# An antibody Fv against an acyl carrier protein

The site on this acyl carrier protein from Enterobacterales mixes two kinds of chemistry. Its helices expose valine, isoleucine and phenylalanine side chains among many acidic residues and a few basic ones. A binder has to cover the nonpolar patches while leaving the neighboring charges either a partner or access to water.

Target sequence: MDKLKELLTEVFGVPENNIQDNKSLELIGLDSISIVEFQIEIERAFKIDEGKLALVNQDTLNTIKERVKVLQNV

Starting Fv: VH: EVQLVQSGAEVKKPGSSVKVSCKASGGTSIYYLISWVRQAPGQGLEWMGAILPPDGKTNYAQKFQGRVTITADESTSTAYMELSSLRSEDTAVYYCARTDIGRKAFDYWGQGTLVTVSS VL: NFMLTQPHSVSESPGKTVTISCTRSSGSIRYLPIQWYQQRPGSAPTTVIYEGDKRASGVPDRFSGSIDSSSNSASLTISGLKTEDEADYYCQSSDFRTNTVIFGGGTKLTVL

Here is the predicted structure of the unmutated complex.
């Protein structure tokens, strides 16, 4: 899942050392506006219908990766 | 079909505050920002800040941090921008604008509110 | 923060093609694309191009946008130039690290 870390660093400016796969989006440093924007970028990158990813501040890169896999197999 | 209607022109003295309103009517979307953008005479566009009305989260341009307060009243579909400690260089047209978050563009603009700061 | 750099002015004759550039100083334009606005005197700005190359509703197809990732720049191209295209043009992008918005300094287009 290099793409999720790429988005966090390139789009959201999150330092690489603050990114861990089991760390919540809130602890990574995303606020409510940034979480909505991150969701939209992921949906575009993985060709998921807008709104389906349904991110919340407690999500982690691990939970997001699993949800992306499920949504892509539909 | 979204319309943004702003309050009327204001004349203010240096050191005072101004509060401009922006009332939305027409269609809706789930996530949008209301931004405030100003333009001094003969100058370019300058973003001041924005609000996410459902939860009230705001972001301000560094230049205005500490002087600008943006609020929203969901029940009246109205956003407000208050700028304090006014100076003559704050004379400008103040626009509200709406962004659907996913599109990144200001899709709808208010008509502008002229604020003149003079003694 | 980043900067958006535009030429101060451009001019061209009716019927010709003009290109207005906008260069983003940091952060990839591929991920943080440019929007373009037209502002006629005395009026609020209106969206022309969003997300780099998408035309806003009601904008003539002679307006187009493009992105060049290698130079980290965007271009607004207006073909078949008309006198009503005479206006100020602003590019805009976002800094999602701080959730802030930056405008370019604006380009005055003169149609001679």
């Amino acid at each position: 899942m290099d793409k999720l870390k790429e988005l966090l660093t390139e789009v959201f400016g999150v330092p690489e050392n603050n990114i861990q796969d089991n760390k919540s989006l809130e602890l990574i440093g995303l606020d409510s506006i940034s979480i909505v924007e991150f969701q939209i970028e992921i949906e575009r990158a993985f060709k998921i219908d807008e709104g389906k990813l349904a991110l919340v501040n407690q999500d982690t890169l691990n939970t997001i990766k699993e949800r992306v896999k499920v949504l892509q197999n539909v | 079909e979204v319309q943004l209607v702003q309050s009327g022109a204001e004349v203010k003295k240096p050191g005072s505050s101004v509060k401009v309103s922006c009332k939305a009517s027409g269609g809706t979307s789930i996530y949008y920002l209301i931004s405030w953008v100003r333009q001094a005479p003969g100058q370019g566009l300058e973003w001041m800040g924005a609000i996410l009305p459902p939860d009230g989260k705001t972001n301000y341009a560094q230049k205005f941090q500490g002087r600008v307060t943006i609020t929203a009243d969901e029940s009246t579909s109205t956003a407000y921008m208050e700028l304090s400690s006014l100076r003559s260089e704050d004379t400008a047209v103040y626009y509200c604008a709406r962004t659907d978050i996913g599109r990144k563009a200001f899709d709808y603009w208010g008509q502008g509110t002229l604020v003149t700061v003079s003694s | 923060n980043f900067m958006l750099t535009q030429p101060h002015s451009v001019s061209e004759s009716p019927g010709k093609t003009v290109t207005i550039s906008c260069t983003r100083s940091s952060g990839s334009i591929r991920y943080l694309p440019i929007q373009w606005y037209q502002q006629r005197p005395g009026s609020a700005p209106t969206t022309v191009i969003y997300e780099g190359d998408k035309r806003a509703s009601g904008v003539p197809d002679r307006f187009s946008g493009s992105i060049d990732s290698s130079s980290n720049s965007a271009s607004l191209t207006i073909s078949g130039l008309k006198t009503e295209d005479e206006a100020d043009y602003y590019c805009q992008s976002s800094d999602f690290r701080t959730n802030t918005v930056i405008f370019g300094g604006g380009t005055k287009l003169t149609v001679l």

All structures here are computed, and every effect on binding is a prediction drawn from them, not a measurement. Numbering runs sequentially along each chain and follows no antibody scheme. Binder residues carry VH or VL, and residues without a chain label belong to the target.

In the starting model, VH L33, VH L52 and VH K57 surround target I33, while VH Y31 and VH I101 cover V36. VL Y31 and VL F96 meet the patch around V11. Salt bridges join VH K57 to D31, VH K104 to E41 and VL E51 to R44. Each candidate is made from and compared with the parent sequence, meaning the best design so far, and its replacements are kept only if it outperforms that parent.

## The CDR3 loops and the helix bearing target I33

VH R103→D / VL R97→E is disfavored by the calculation. In the parent, VH R103 in CDR-H3 has no lasting contact with the target, and VL R97 in CDR-L3 rests against G13. The candidate cannot be placed reliably on the target, so its contacts are unknown. Turning two positive charges negative near an acidic surface could cause repulsion, but neither replacement is tested alone.

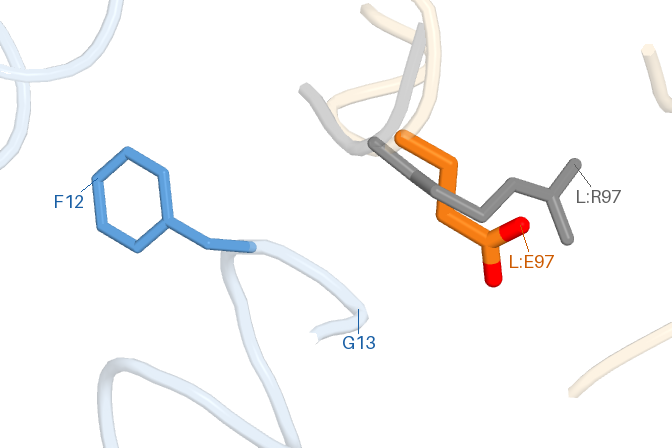
VL R97→E beside target F12 and G13, with the old side chain in gray, the new one in orange and target residues in blue. Dashes in these pictures mark polar contacts in a single prediction; the text follows the consensus of the predictions, so the two can differ.

VH G102→Y / VL N99→R comes out about level with the parent sequence. The tyrosine keeps the glycine's backbone hydrogen bond to R44 and adds packing against I40, R44 and E50. VL N99 hydrogen-bonds to D31 and S34; the arginine keeps the S34 bond, forms a salt bridge with D31 and reaches the backbone of G29. Nearby contacts shift, with VL F96 leaving E37 and VL R97 leaving G13. The added contacts bring no net predicted gain, for reasons the model leaves unclear, and the pair is dropped.

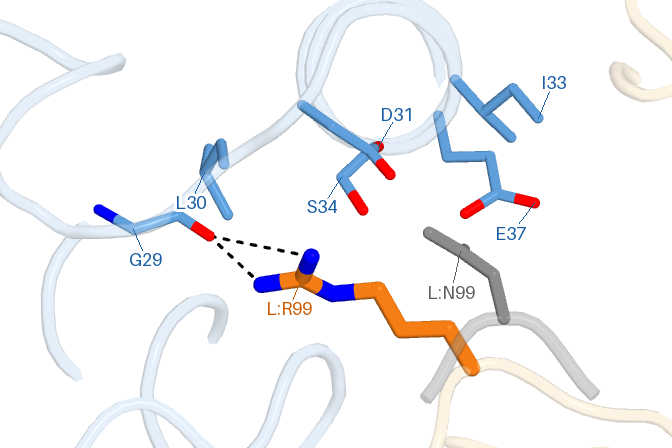
VL N99→R among target G29, D31, I33 and S34.

On its own, VH L33→V underperforms in silico. This CDR-H1 leucine lies against target I33, and with valine the model finds no dependable binding arrangement. Valine is also nonpolar but is shorter and branches nearer the backbone, so it may fail to reach its partner.

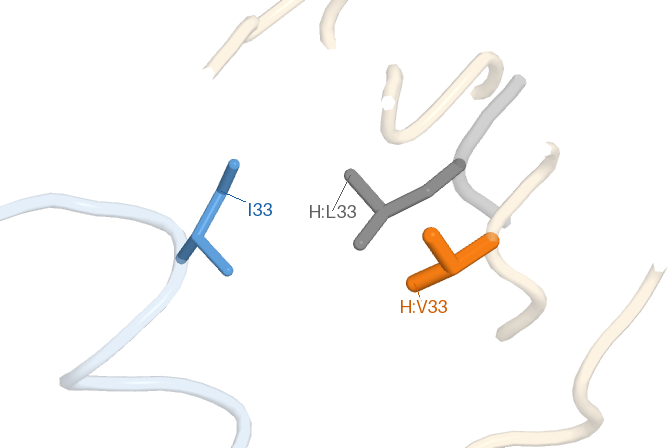
VH L33→V next to target I33.

The calculation favors VH I101→M / VL N99→H. Methionine in CDR-H3 covers V36 and E37, as isoleucine does. Histidine in CDR-L3 preserves the asparagine's hydrogen bonds to D31 and S34, and its ring adds packing against D31, I33 and S34. Extra surface with no loss of polar partners is a plausible reason for the gain, although the flexible methionine may also fit better. Both replacements enter the parent sequence.

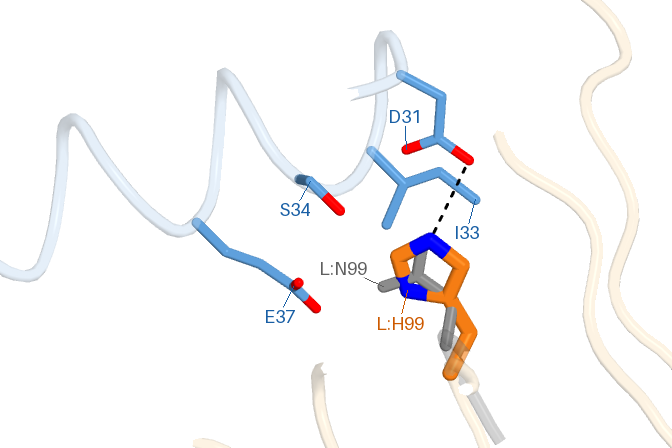
VL N99→H with target D31, I33, S34 and E37.

VH G102→Q / VH K104→W underperforms this new parent in silico. VH G102 bonds to R44 through its backbone, while VH K104 pairs with E41 and sits near the like charge of R44. Tryptophan would relieve that repulsion, but it is bulky and cannot form the salt bridge. The candidate's placement is uncertain, so this explanation is tentative and the glutamine may share the cost.

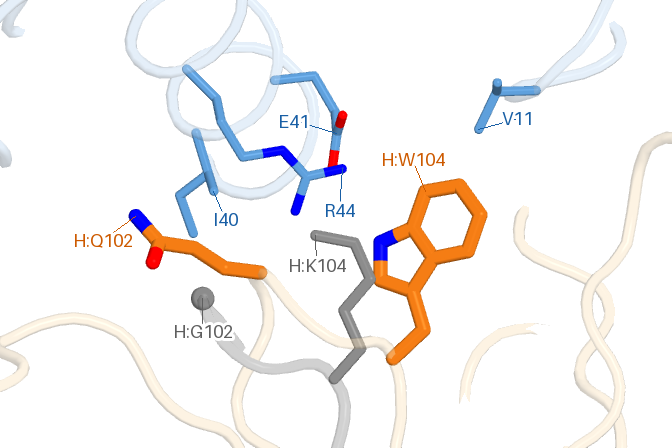
VH G102→Q / VH K104→W near target V11, I40, E41 and R44.

## The nonpolar contacts at target V11, F12 and V36

VH L33→V / VL F96→W is disfavored by the calculation. In the parent, the leucine touches I33 and the phenylalanine lies across V11, F12 and E37. No reliable complex emerges for the candidate. Because the valine is already unfavorable alone, the result says little about whether the larger tryptophan ring fits.

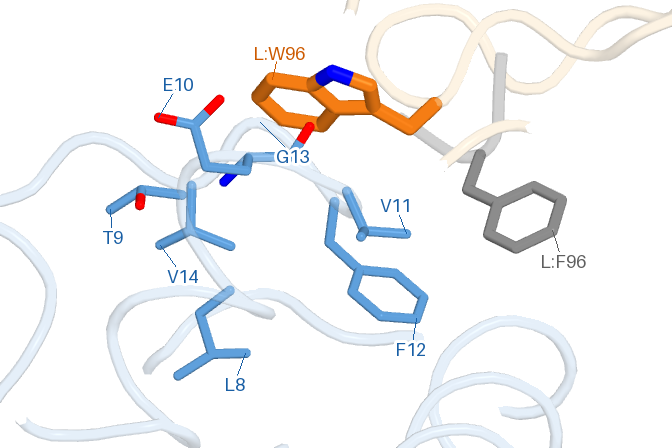
VL F96→W, with the variant laid onto the earlier design's pose, beside the target stretch from L8 to V14.

VL R97→T leaves the prediction essentially unchanged. The arginine rests on G13, whereas threonine only grazes F12 and G13. Neither the long side chain nor its positive charge appears essential at this position. With nothing gained, the parent keeps arginine.

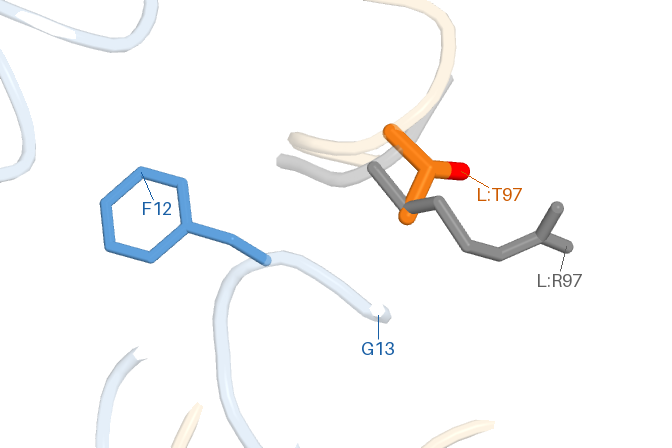
VL R97→T beside target F12 and G13.

With VH M101→L / VL R97→N, the candidate underperforms in silico. The parent's methionine covers V36 and E37 and its arginine meets G13, but the new side chains cannot be located with confidence. Since VL position 97 tolerates threonine, suspicion falls on the leucine, whose branched tip may suit the helix less well than isoleucine or methionine. A cost from asparagine is still possible.

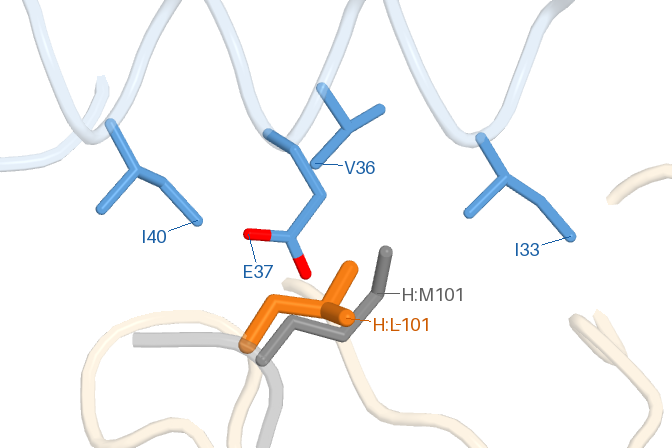
VH M101→L facing target I33, V36, E37 and I40.

The calculation disfavors VH Y31→L / VH L52→I. In this parent, VH Y31 in CDR-H1 spreads over V36, I40 and E50 and hydrogen-bonds to Q39, while VH L52 in CDR-H2 touches I33. The first replacement removes both ring and hydroxyl, and the second moves a branch point beside I33. Either could spoil the fit, and the modeled complex is too uncertain to distinguish them.

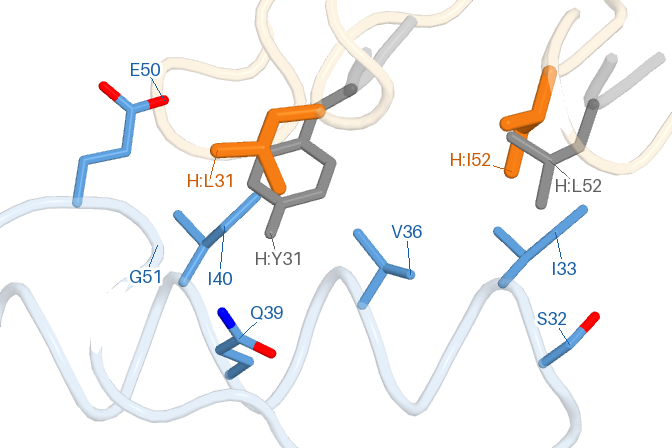
VH Y31→L / VH L52→I with target I33, V36, Q39, I40 and E50.

## CDR-H3 near target I40, and the flanking loops

VH G102→Y outperforms the parent sequence in silico by a large margin. The backbone hydrogen bond to R44 remains, and where glycine has no side chain, a ring now lies against I40 and E50. The tyrosine also hydrogen-bonds to Q39, E43 and the backbone of G51. A nonpolar ring with a polar tip seems well matched to an exposed isoleucine bordered by polar groups. Elsewhere, VL Y31 gains contact with K3 and L7 and loses E10, while VH M101 and VL H99 lose their packing against E37 and D31, respectively.

This single replacement is carried forward. The same tyrosine gives no net gain in the earlier candidate containing VH I101 and VL R99, which suggests that its value depends on the surrounding sequence.

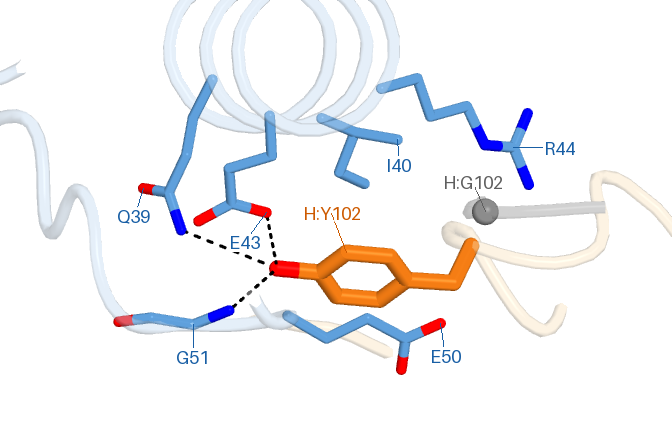
VH G102→Y among target Q39, I40, E43, R44, E50 and G51.

VH K57→G / VL L32→F is neither favored nor disfavored. Glycine in CDR-H2 gives up the lysine's salt bridge to D31 and its packing against D31 and I33, leaving only faint contact with S32 and I33. In CDR-L1, phenylalanine settles against V11, which the leucine only brushes, while VL Y31 loses K3 and L7. Gains and losses may cancel, or both positions may matter little. Neither replacement is kept.

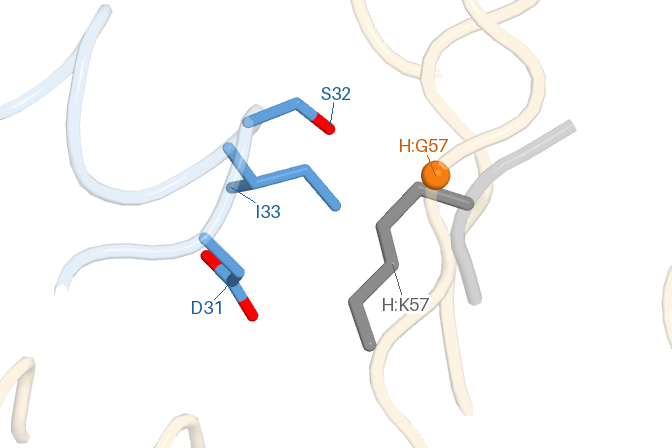
VH K57→G near target D31, S32 and I33.

VH Y102→L / VL R97→T is strongly disfavored by the calculation. Leucine retains the packing against I40 and E50 and the backbone bond to R44, but loses the hydrogen bonds to Q39, E43 and G51. Threonine contacts F12 and G13, as the arginine does in this parent. Given that threonine alone is neutral in an earlier parent, losing the tyrosine is the likelier cause.

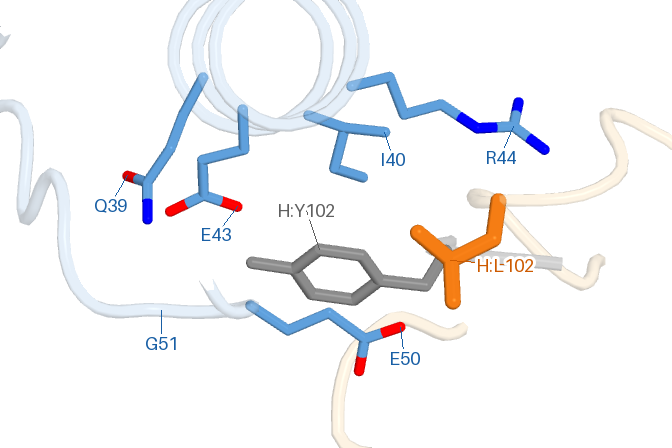
VH Y102→L with target Q39, I40, E43, R44, E50 and G51.

VH Y102→F / VL Y31→L underperforms by a wide margin in silico. Phenylalanine keeps a ring against I40 and E50, yet without a hydroxyl it makes none of the bonds to Q39, E43 and G51. In CDR-L1, the tyrosine hydrogen-bonds to K3 and E6 and covers L7 and V11, whereas leucine makes no persistent contact. The result fits an important role for the VH Y102 hydroxyl, but the VL loss could account for much of it.

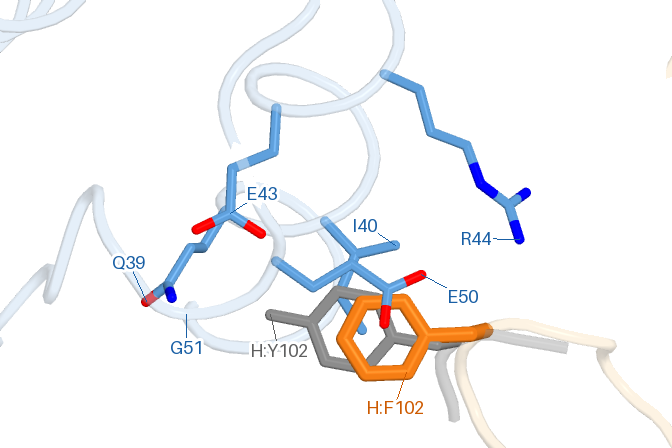
VH Y102→F beside target Q39, I40, E43, E50 and G51.

The calculation heavily disfavors VH Y102→K / VL L32→I. Lysine lies along I40 and E50, keeps the backbone bond to R44 and adds a salt bridge to E50, but the tyrosine's other hydrogen bonds disappear. Isoleucine loses the leucine's slight touch on V11, and neighboring VL Y31 lets go of K3 and L7. A charge pair seems a poor substitute for the tyrosine's network, although the disturbance in CDR-L1 may contribute.

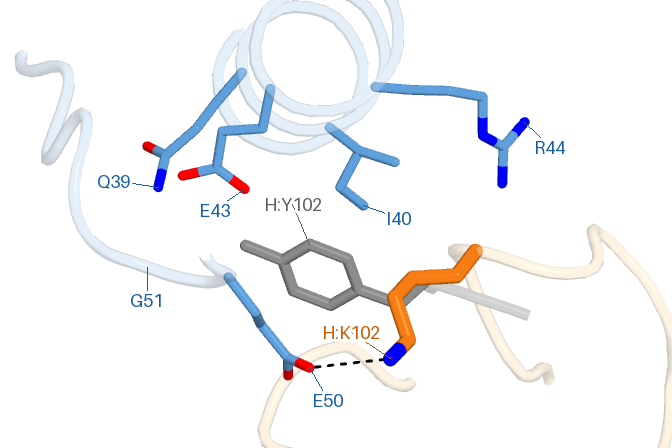
VH Y102→K near target Q39, I40, E43, R44 and E50.

## The helix face from target I33 to R44

VH L33→Y / VL R30→L greatly underperforms the parent sequence in silico. Although larger than leucine, tyrosine only skims I33 and E37. Nearby, the hydrogen bonds from VH Y31 to Q39 and from VH D55 to S32 vanish, as does the packing of VH K57 against D31, suggesting that the ring pushes these loops out of position. In CDR-L1, leucine removes the arginine's like-charge approach to K3 but also its salt bridge to E6, and finds no stable partner. Both replacements may carry a cost.

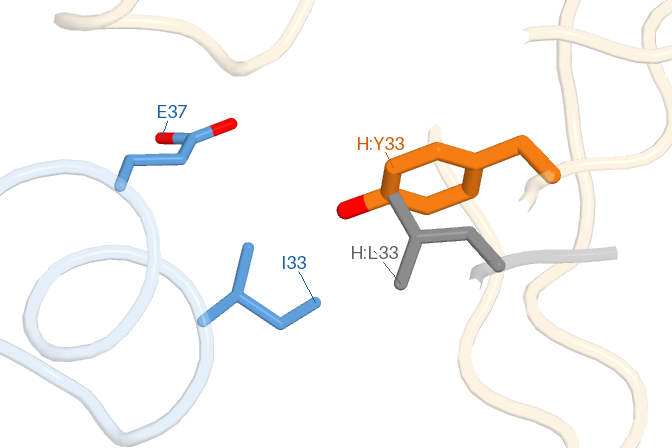
VH L33→Y facing target I33 and E37.

The single replacement VL F96→R is disfavored by the calculation. Arginine still touches V11 and gains a salt bridge to E41, but it gives up the phenylalanine's contact with F12 and E37. VL Y31 also loses K3 and L7. Despite the surrounding acids, this spot appears to prefer a nonpolar ring to a complementary charge.

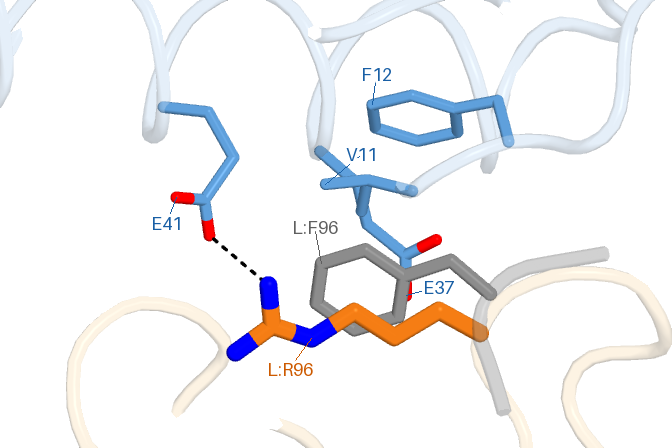
VL F96→R among target V11, F12, E37 and E41.

For VH L33→W / VL F96→K, the calculation is strongly unfavorable. Tryptophan still meets I33, and lysine retains contact with V11, F12 and E37 while forming a salt bridge to E37, so the direct contacts do not explain the drop. However, VH Y31, VH D55 and VH K57 lose the same contacts as they do with tyrosine at VH position 33. That repetition suggests crowding by a large ring, and placing a charge against V11 and F12 may add a penalty.

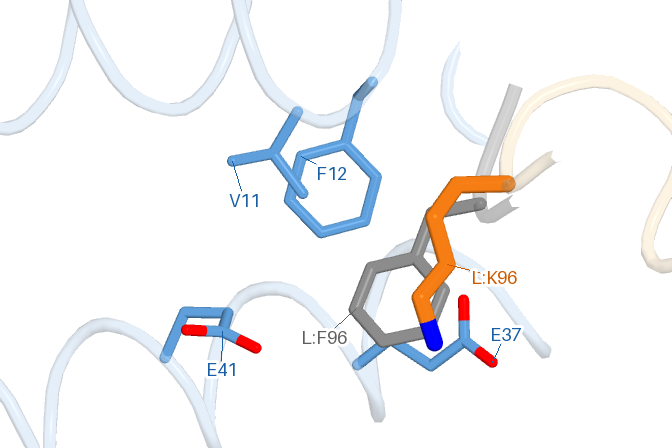
VL F96→K with target V11, F12, E37 and E41.

VH Y31→A / VH Y102→L underperforms severely in silico. In the parent, both tyrosines hydrogen-bond to Q39, with VH Y31 covering V36 and VH Y102 covering I40 and E50. Neither new side chain can hydrogen-bond, and alanine offers little surface. The candidate has no trustworthy placement, and since leucine at VH position 102 also appears in another strongly disfavored pair, the alanine's share is unknown.

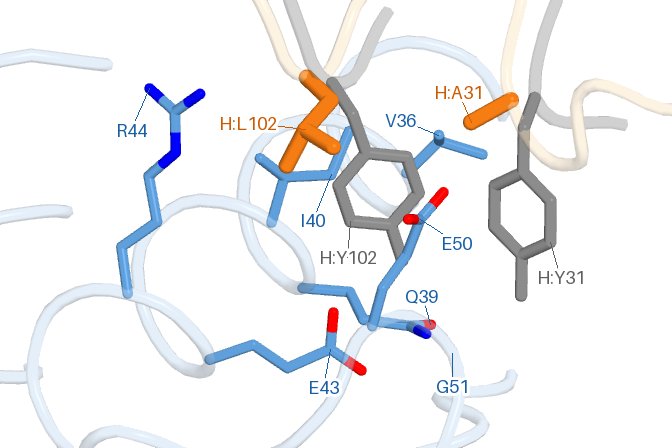
VH Y31→A / VH Y102→L near target V36, Q39, I40, E43 and E50.

## The whole interface

The best design carries VH I101→M / VH G102→Y / VL N99→H. It far outperforms the starting Fv in silico, and its interface is predicted with confidence.

Final Fv: VH: EVQLVQSGAEVKKPGSSVKVSCKASGGTSIYYLISWVRQAPGQGLEWMGAILPPDGKTNYAQKFQGRVTITADESTSTAYMELSSLRSEDTAVYYCARTDMYRKAFDYWGQGTLVTVSS VL: NFMLTQPHSVSESPGKTVTISCTRSSGSIRYLPIQWYQQRPGSAPTTVIYEGDKRASGVPDRFSGSIDSSSNSASLTISGLKTEDEADYYCQSSDFRTHTVIFGGGTKLTVL

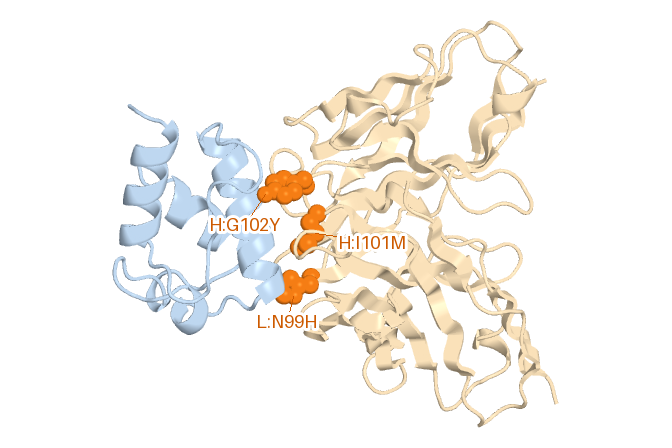
The whole final complex, with the target in pale blue, the binder in pale orange and side chains that differ from the start as orange spheres.

The predictions favor a binder that covers this target's nonpolar patches with closely fitting side chains and hydrogen-bonds to their rims. The clearest case is tyrosine at VH position 102, which covers I40 and reaches Q39, E43 and G51. Its benefit appears alongside VH M101 and VL H99. Those two are favored as a pair, although the histidine is not among the final model's main contacts.

Around I33, the predictions favor a medium-sized aliphatic side chain, with leucine at VH position 33 supported by VH L52. Against V11 and F12, they favor phenylalanine at VL position 96. VH Y31 and VL Y31 each combine packing with hydrogen bonding and seem worth preserving, though each is changed only together with another residue. Salt bridges from VH K57, VH K104, VL R30 and VL E51 complete the modeled interface, but their individual value is untested. There appears to be latitude at VL position 97, and perhaps at VH position 57 when paired with phenylalanine at VL position 32.

The calculations argue against shortening VH L33 or enlarging it to an aromatic, against removing the hydroxyl of VH Y102, and against making VH R103 and VL R97 acidic together. They also discourage trading a well-seated ring for lysine or arginine simply because the target is acidic: each candidate that does so gains a modeled salt bridge and still underperforms.